# Nanobody variants against prephenate dehydratase from Blastocatellia

Target sequence: MIPRVAIQGIKGSYSEEAAAGFFESEFSLVECSDFDSAFSAITSGDADRLVVPVRNQIVGEISIVTQLIRKFGLKKMSEIVLTIDHVLAAAVGMEFANVRYVSSHVEALRQCSDFFSQFPQIAQITGKDTASCMRAAVRSRRDGRAAIGSRRAAEIYGAEVLCENISNAKENHTTFHLLSSNTN

Starting nanobody, numbered sequentially along the chain: QVQLVESGGGLVQAGGSLRLSCAASGFTVSSYMMWWYRQAPGKEREWVAAISSRTGRTWYADSVKGRFTISRDNAKNTVYLQMNSLKPEDTAVYYCNVFAFSSSGRGGPYWGQGTQVTVSA

All structures and binding outcomes described here are computational predictions, and none has been measured.

## G105R/R106L

The first candidate, G105R/R106L in the binder's CDR3, gives a predicted loss against the starting design. Originally, G105 forms a backbone-to-backbone hydrogen bond with target K170, while R106 only grazes target N168. The candidate cannot be placed reliably, so its contacts are unknown. Replacing a glycine may disturb the loop's shape, but the effects of the two changes cannot be separated.

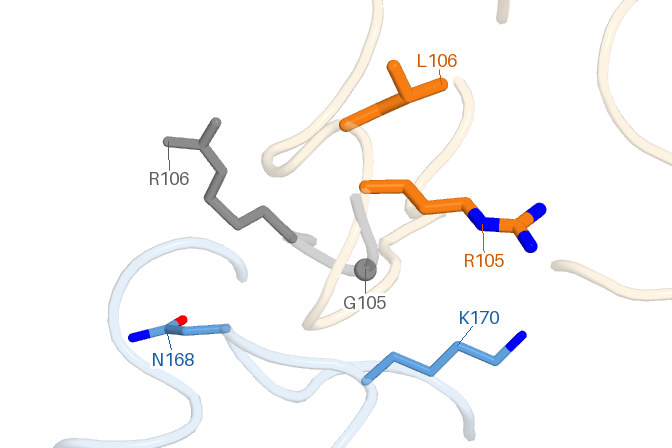
G105R/R106L is overlaid on the earlier pose near target N168 and K170, with old side chains in gray, new ones in orange and target residues in blue. These views use one predicted model apiece and draw its polar contacts as dashes; some don't hold up in repeat predictions, and the text doesn't count them.

## W59F

W59F, in CDR2, also brings a predicted loss, and the starting design is kept. The tryptophan rests against target E95 and F96. No dependable pose emerges with phenylalanine, whose smaller ring may cover too little of this surface.

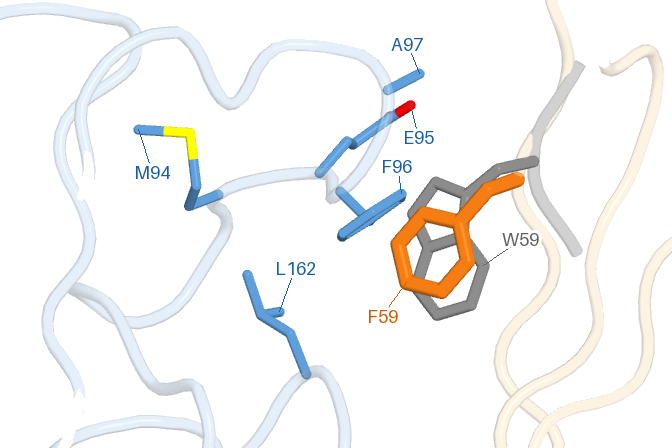
W59F is shown with target M94, E95, F96, A97 and L162.

## F101Y

With F101Y, in CDR3, the result is a predicted gain, making this the best design so far. The phenylalanine lies against target N165, S167, A169 and K170. Tyrosine stays against N165, A169 and K170 and hydrogen-bonds to the backbone of S167, while binder R106 gains a salt bridge to target D114. Keeping the ring and adding a hydroxyl plausibly suits a target loop with exposed polar backbone groups.

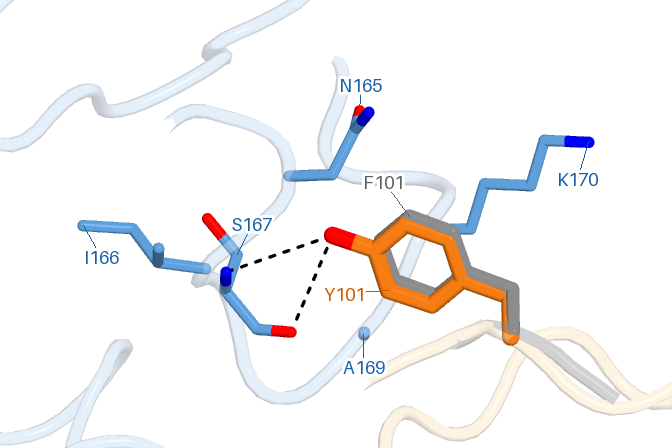
F101Y is shown with target N165, I166, S167, A169 and K170.

## S53T/Y101K

Combining S53T in CDR2 with Y101K in CDR3 produces a large predicted loss against the F101Y design. Before the changes, S53 hydrogen-bonds to target E164 and Y101 lies along the neighboring target loop. The candidate's placement is uncertain. Threonine adds a methyl group, and lysine replaces a flat ring with a flexible positive charge near target K170; either could be responsible.

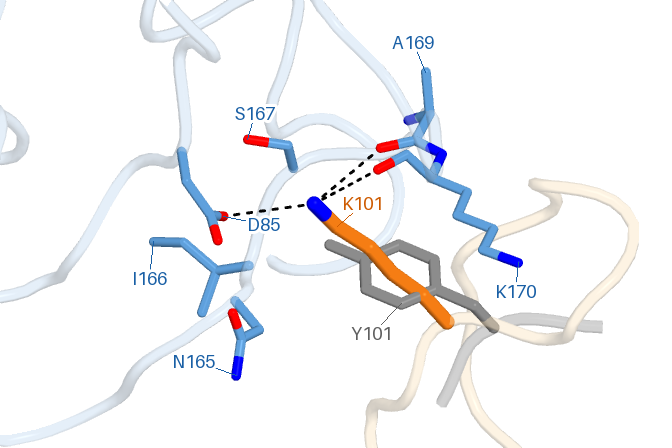
The Y101K change is shown with target D85, N165, I166, S167, A169 and K170.

## R54S

R54S, in CDR2, leaves predicted binding essentially unchanged, so arginine is retained. Although R54 forms a salt bridge with target E164 in the starting model, it only brushes that residue in the best design so far, as does the serine. The arginine therefore appears to contribute little here.

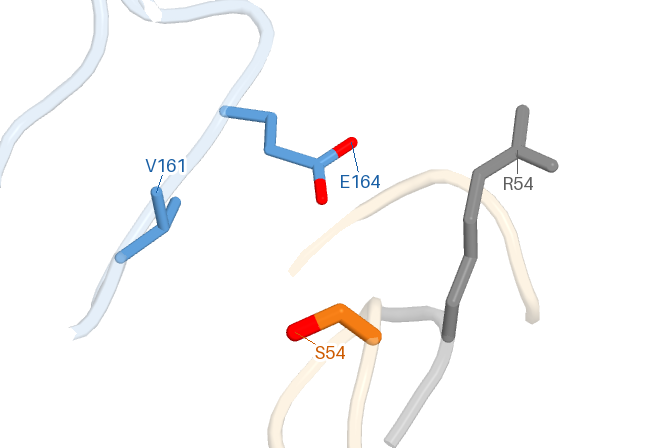
R54S is shown with target V161 and E164.

## G105V

A large predicted loss follows G105V, which is not kept. Glycine holds this part of CDR3 against the backbone of target K170, whereas the valine candidate has no reliable pose. A branched side chain may restrict the backbone angles needed for that pairing.

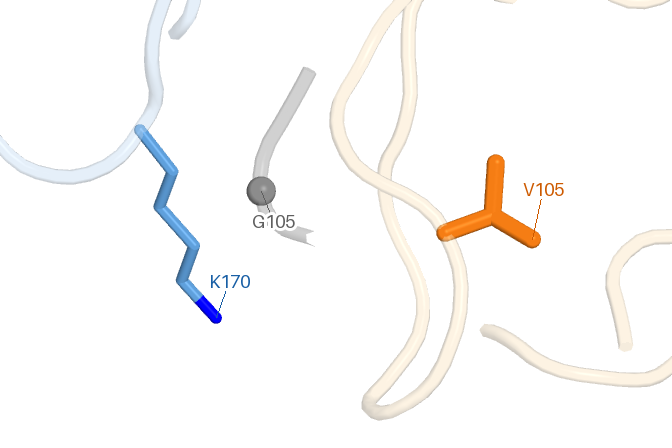
G105V is overlaid on the earlier pose beside target K170.

## F99L/Y101Q

The CDR3 pair F99L/Y101Q incurs a large predicted loss. In the best design so far, F99 nestles against target D114, F115 and I166, and Y101 both covers the adjacent loop and bonds to the S167 backbone. Both aromatic rings are removed and no trustworthy pose remains, so this candidate cannot show which matters more.

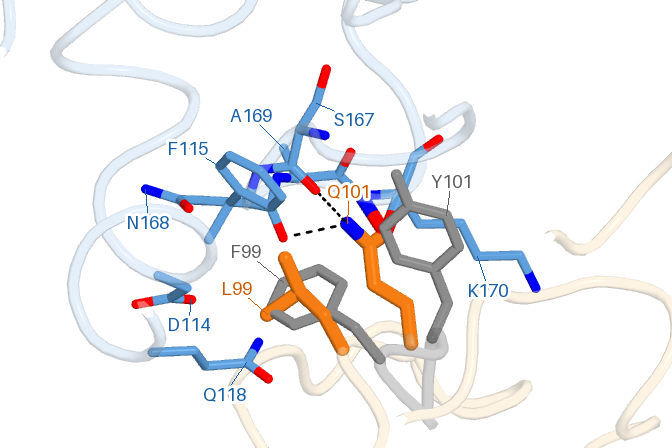
F99L/Y101Q is shown with target D114, F115, Q118, S167, N168, A169 and K170.

## Y101Q

On its own, Y101Q again yields a large predicted loss, so it is damaging even with F99 intact. The candidate cannot be positioned with confidence. Glutamine can donate hydrogen bonds, but it lacks the broad face that tyrosine presents to target N165, A169 and K170, suggesting that polarity alone is insufficient.

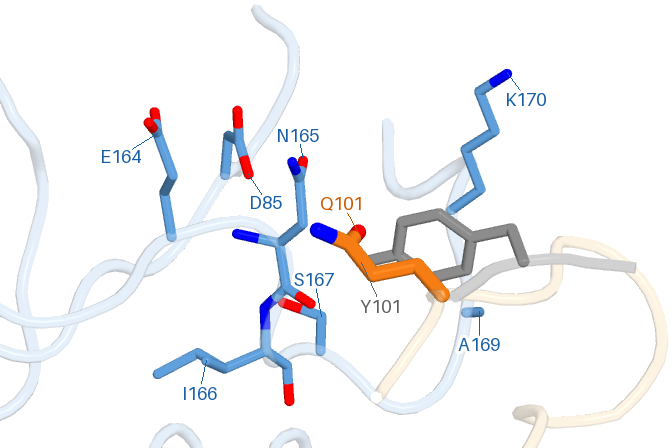
Y101Q is overlaid on the earlier pose among target D85, E164, N165, I166, S167, A169 and K170.

## F99I

For F99I, the predicted loss is large, and phenylalanine stays. Its ring meets target D114 and F115 on a helix and I166 on a loop. Isoleucine is also hydrophobic, but its complex is unresolved. A shorter, branched side chain probably cannot span these surfaces as the ring does.

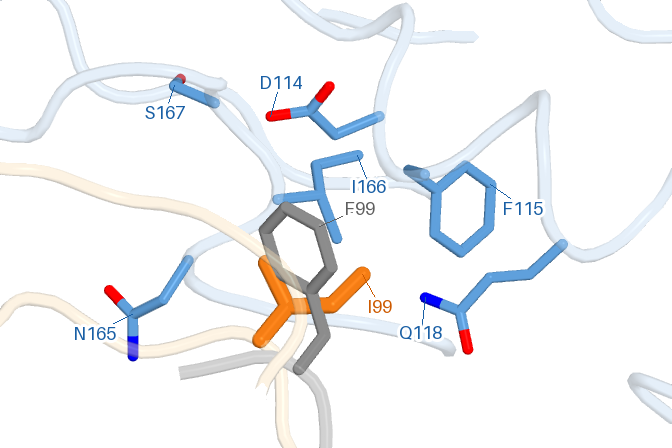
F99I is shown with target D114, F115, Q118, N165, I166 and S167.

## R106K/G108R

R106K/G108R, in CDR3, delivers a predicted gain and joins F101Y in the best design so far. The salt bridge from R106 to target D114 gives way to glancing contact between K106 and target D114 and N168. Position 108 makes no steady contact as either glycine or arginine. These contacts do not explain the gain, and neither change can be credited individually.

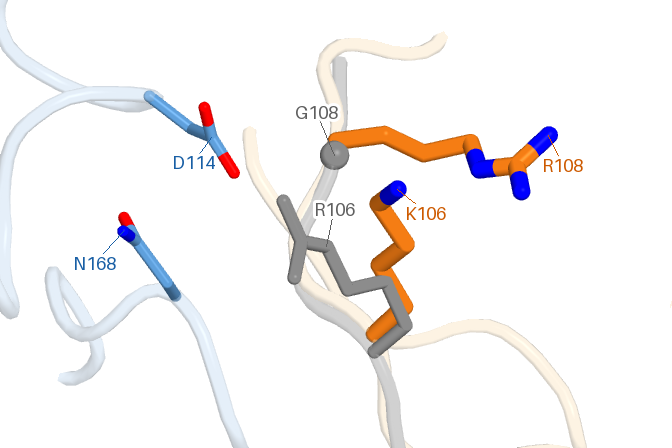
R106K/G108R is shown with target D114 and N168.

## G105A

G105A causes a large predicted loss against the updated design and is discarded. Alanine preserves the backbone hydrogen bond to target K170, and binder Y101 even gains contact with target S167, so the contacts do not account for the loss. Together with the valine result, this suggests that the loop depends on glycine's small size or conformational freedom.

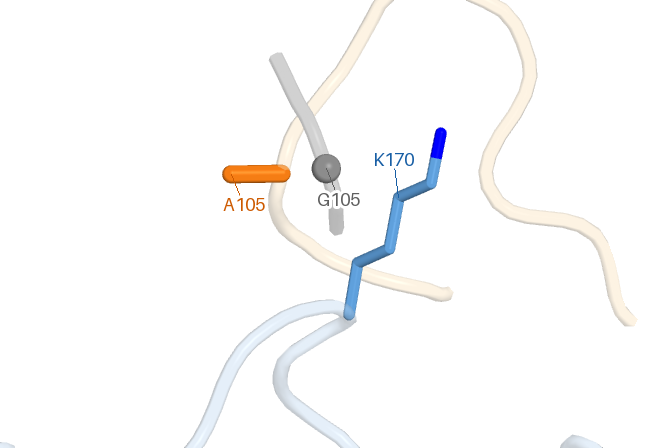
G105A is shown beside target K170.

## Y101V

Changing Y101 to valine (Y101V) leads to a large predicted loss. Tyrosine reaches across target N165, A169 and K170 and bonds to the S167 backbone; with valine, the binding pose is uncertain. A small hydrophobic group presumably supplies too little surface, and it has no hydroxyl to offer.

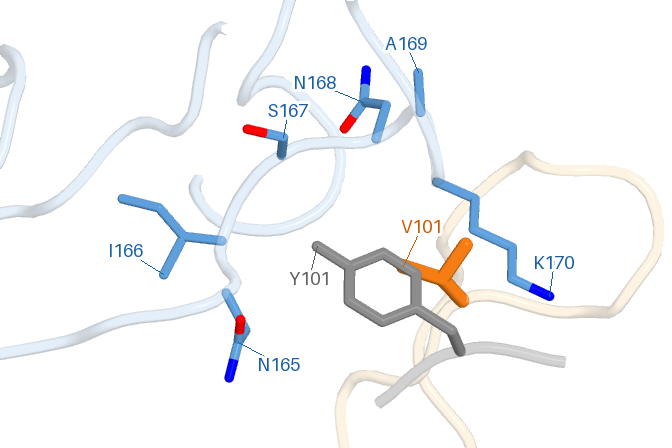
Y101V is shown with the target loop from N165 to K170.

## Y101N

Y101N likewise registers a large predicted loss, with no dependable pose. Asparagine has a hydrogen-bonding amide but is much shorter than the tyrosine that spans this target loop. Every nonaromatic residue tried here accompanies a loss, which points to the ring as the main requirement and the hydroxyl as a refinement.

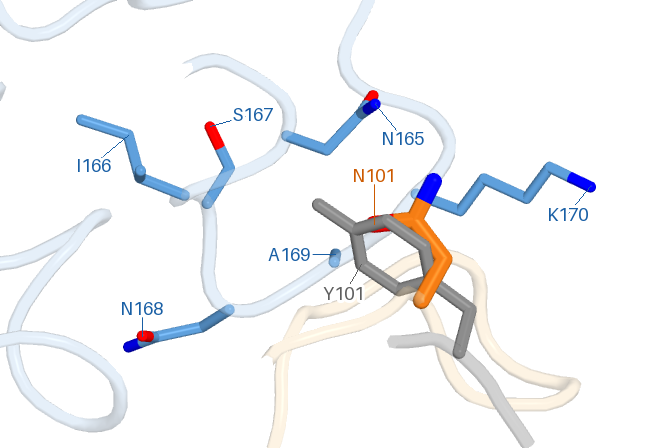
Y101N is overlaid on the earlier pose along the target loop from N165 to K170.

## S31D

In CDR1, S31D earns a predicted gain and is carried forward with F101Y/R106K/G108R. Serine and aspartate both hydrogen-bond to target N165 through their backbone, so no new contact at this position explains the gain. The added negative charge might act at longer range or influence the loop's conformation.

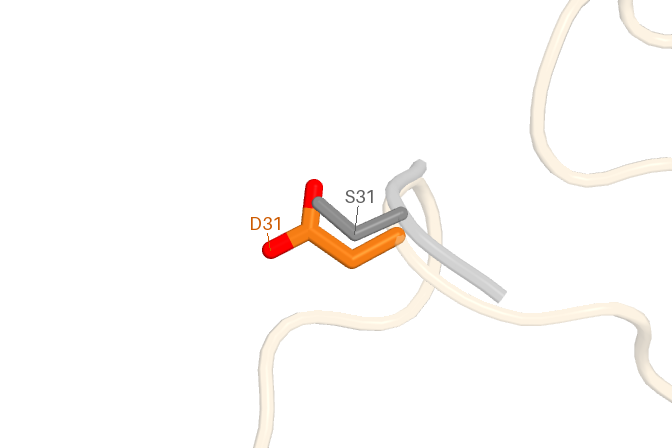
S31D is shown with no target residue close enough to be drawn.

## R57Q

R57Q, in CDR2, results in a large predicted loss against the design carrying S31D. Arginine lies against E160 on a target strand and forms a salt bridge with it. Glutamine only skims target M94, E95 and E160. The likely cause is that a shorter, neutral side chain gives up both the charge pairing and the close fit.

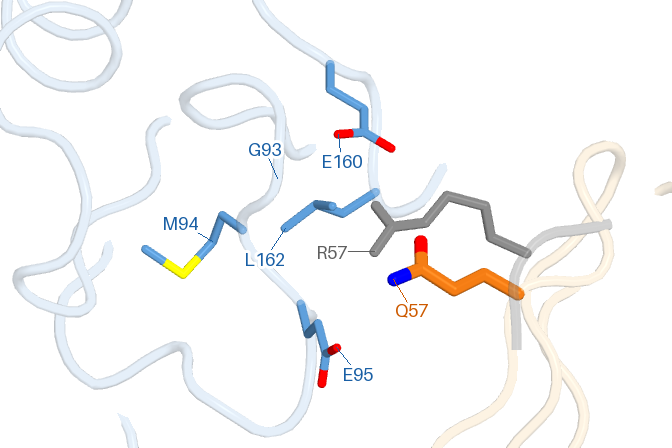
R57Q is shown with target G93, M94, E95, E160 and L162.

## R54F

The outcome of R54F is a large predicted loss, and it is not adopted. In the best design so far, R54 leans on target V161 and sits near the similarly charged target R151. Phenylalanine removes that possible repulsion but makes only marginal contact with target E164, and binder W35 loses its contact with target F96. Since serine was tolerated in an earlier design, a poorly accommodated ring is a likelier explanation than the missing charge.

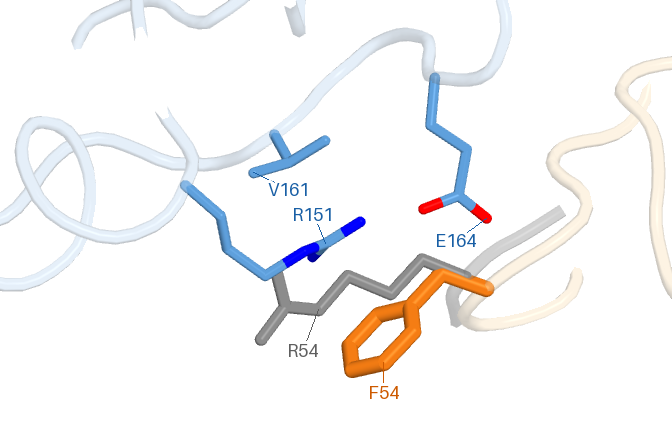
R54F is shown with target R151, V161 and E164.

## R54V/G107S

Together, R54V in CDR2 and G107S in CDR3 give a large predicted loss. Beforehand, R54 contacts target V161, and G107 pairs its backbone with that of target N168. The candidate has no reliable placement. Serine could hinder that pairing, or valine could fit poorly, but neither change is tested alone.

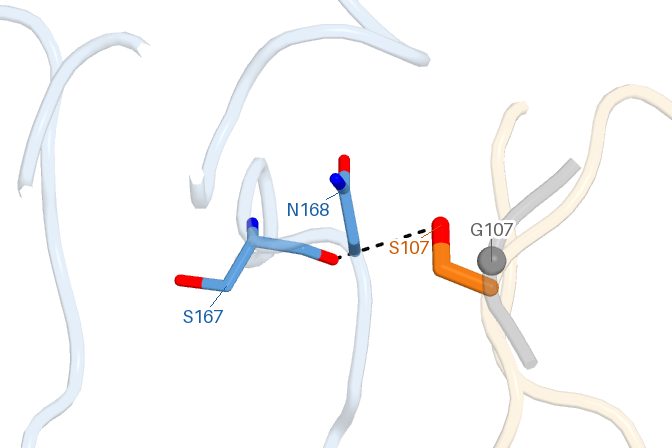
The G107S change is shown with target S167 and N168.

## P109Q

P109Q, in CDR3, carries a large predicted loss, leaving the best design so far in place. Proline sits against Q118 on a target helix, and the glutamine candidate cannot be placed confidently. The proline ring may both provide a compact contact and stiffen the loop.

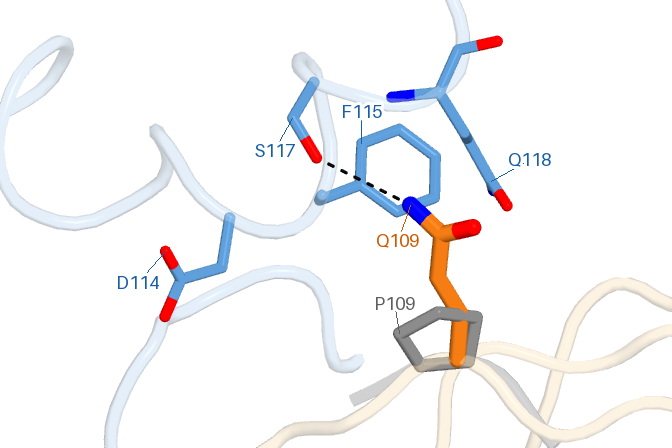
P109Q is shown with target D114, F115, S117 and Q118.

## Final design and target preferences

The best design overall carries S31D/F101Y/R106K/G108R. It shows a large predicted gain over the start, and its modelled interface is moderately confident.

Final sequence: QVQLVESGGGLVQAGGSLRLSCAASGFTVSDYMMWWYRQAPGKEREWVAAISSRTGRTWYADSVKGRFTISRDNAKNTVYLQMNSLKPEDTAVYYCNVFAYSSSGKGRPYWGQGTQVTVSA

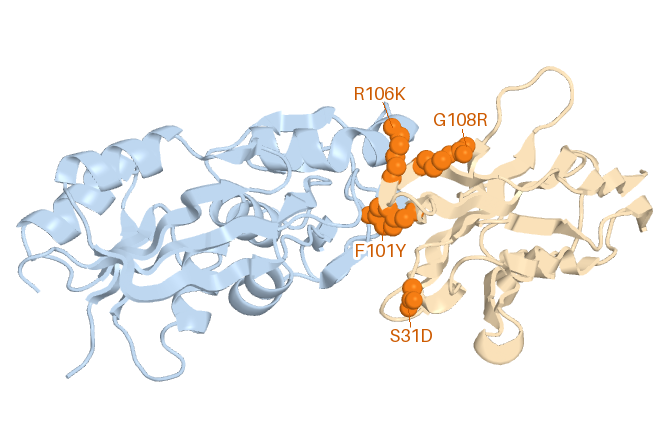
The final complex is shown with the target in pale blue, the binder in pale orange and the side chains that differ from the start as orange spheres.

The predictions favor aromatic side chains at the main contacts: binder F99 against target D114, F115 and I166; W59 against target E95 and F96; and Y101 along the target's N165–K170 loop, with a hydrogen bond to the S167 backbone. They also favor a long, positive side chain at binder position 57 opposite target E160, and proline at 109 against target Q118. Backbone pairing runs from binder G105 and G107 to target K170 and N168, although only the need for glycine at 105 is tested in isolation. Aspartate at 31 and the K106/R108 pair are favored for reasons the contacts leave open.

In the final model, binder M33, W35 and W47 cover a largely hydrophobic target surface formed by F96, A97, F115, F119 and C163. Binder Y32 meets target N165, S53 bonds to target E164, and framework K65 forms a salt bridge with target E95. None of these binder residues is varied on its own.

The predictions disfavor nonaromatic residues at 99 or 101, a smaller ring at 59, a side chain at 105, and glutamine at 57 or 109. Position 54 tolerates serine in the design tested, but phenylalanine there is predicted to weaken binding greatly.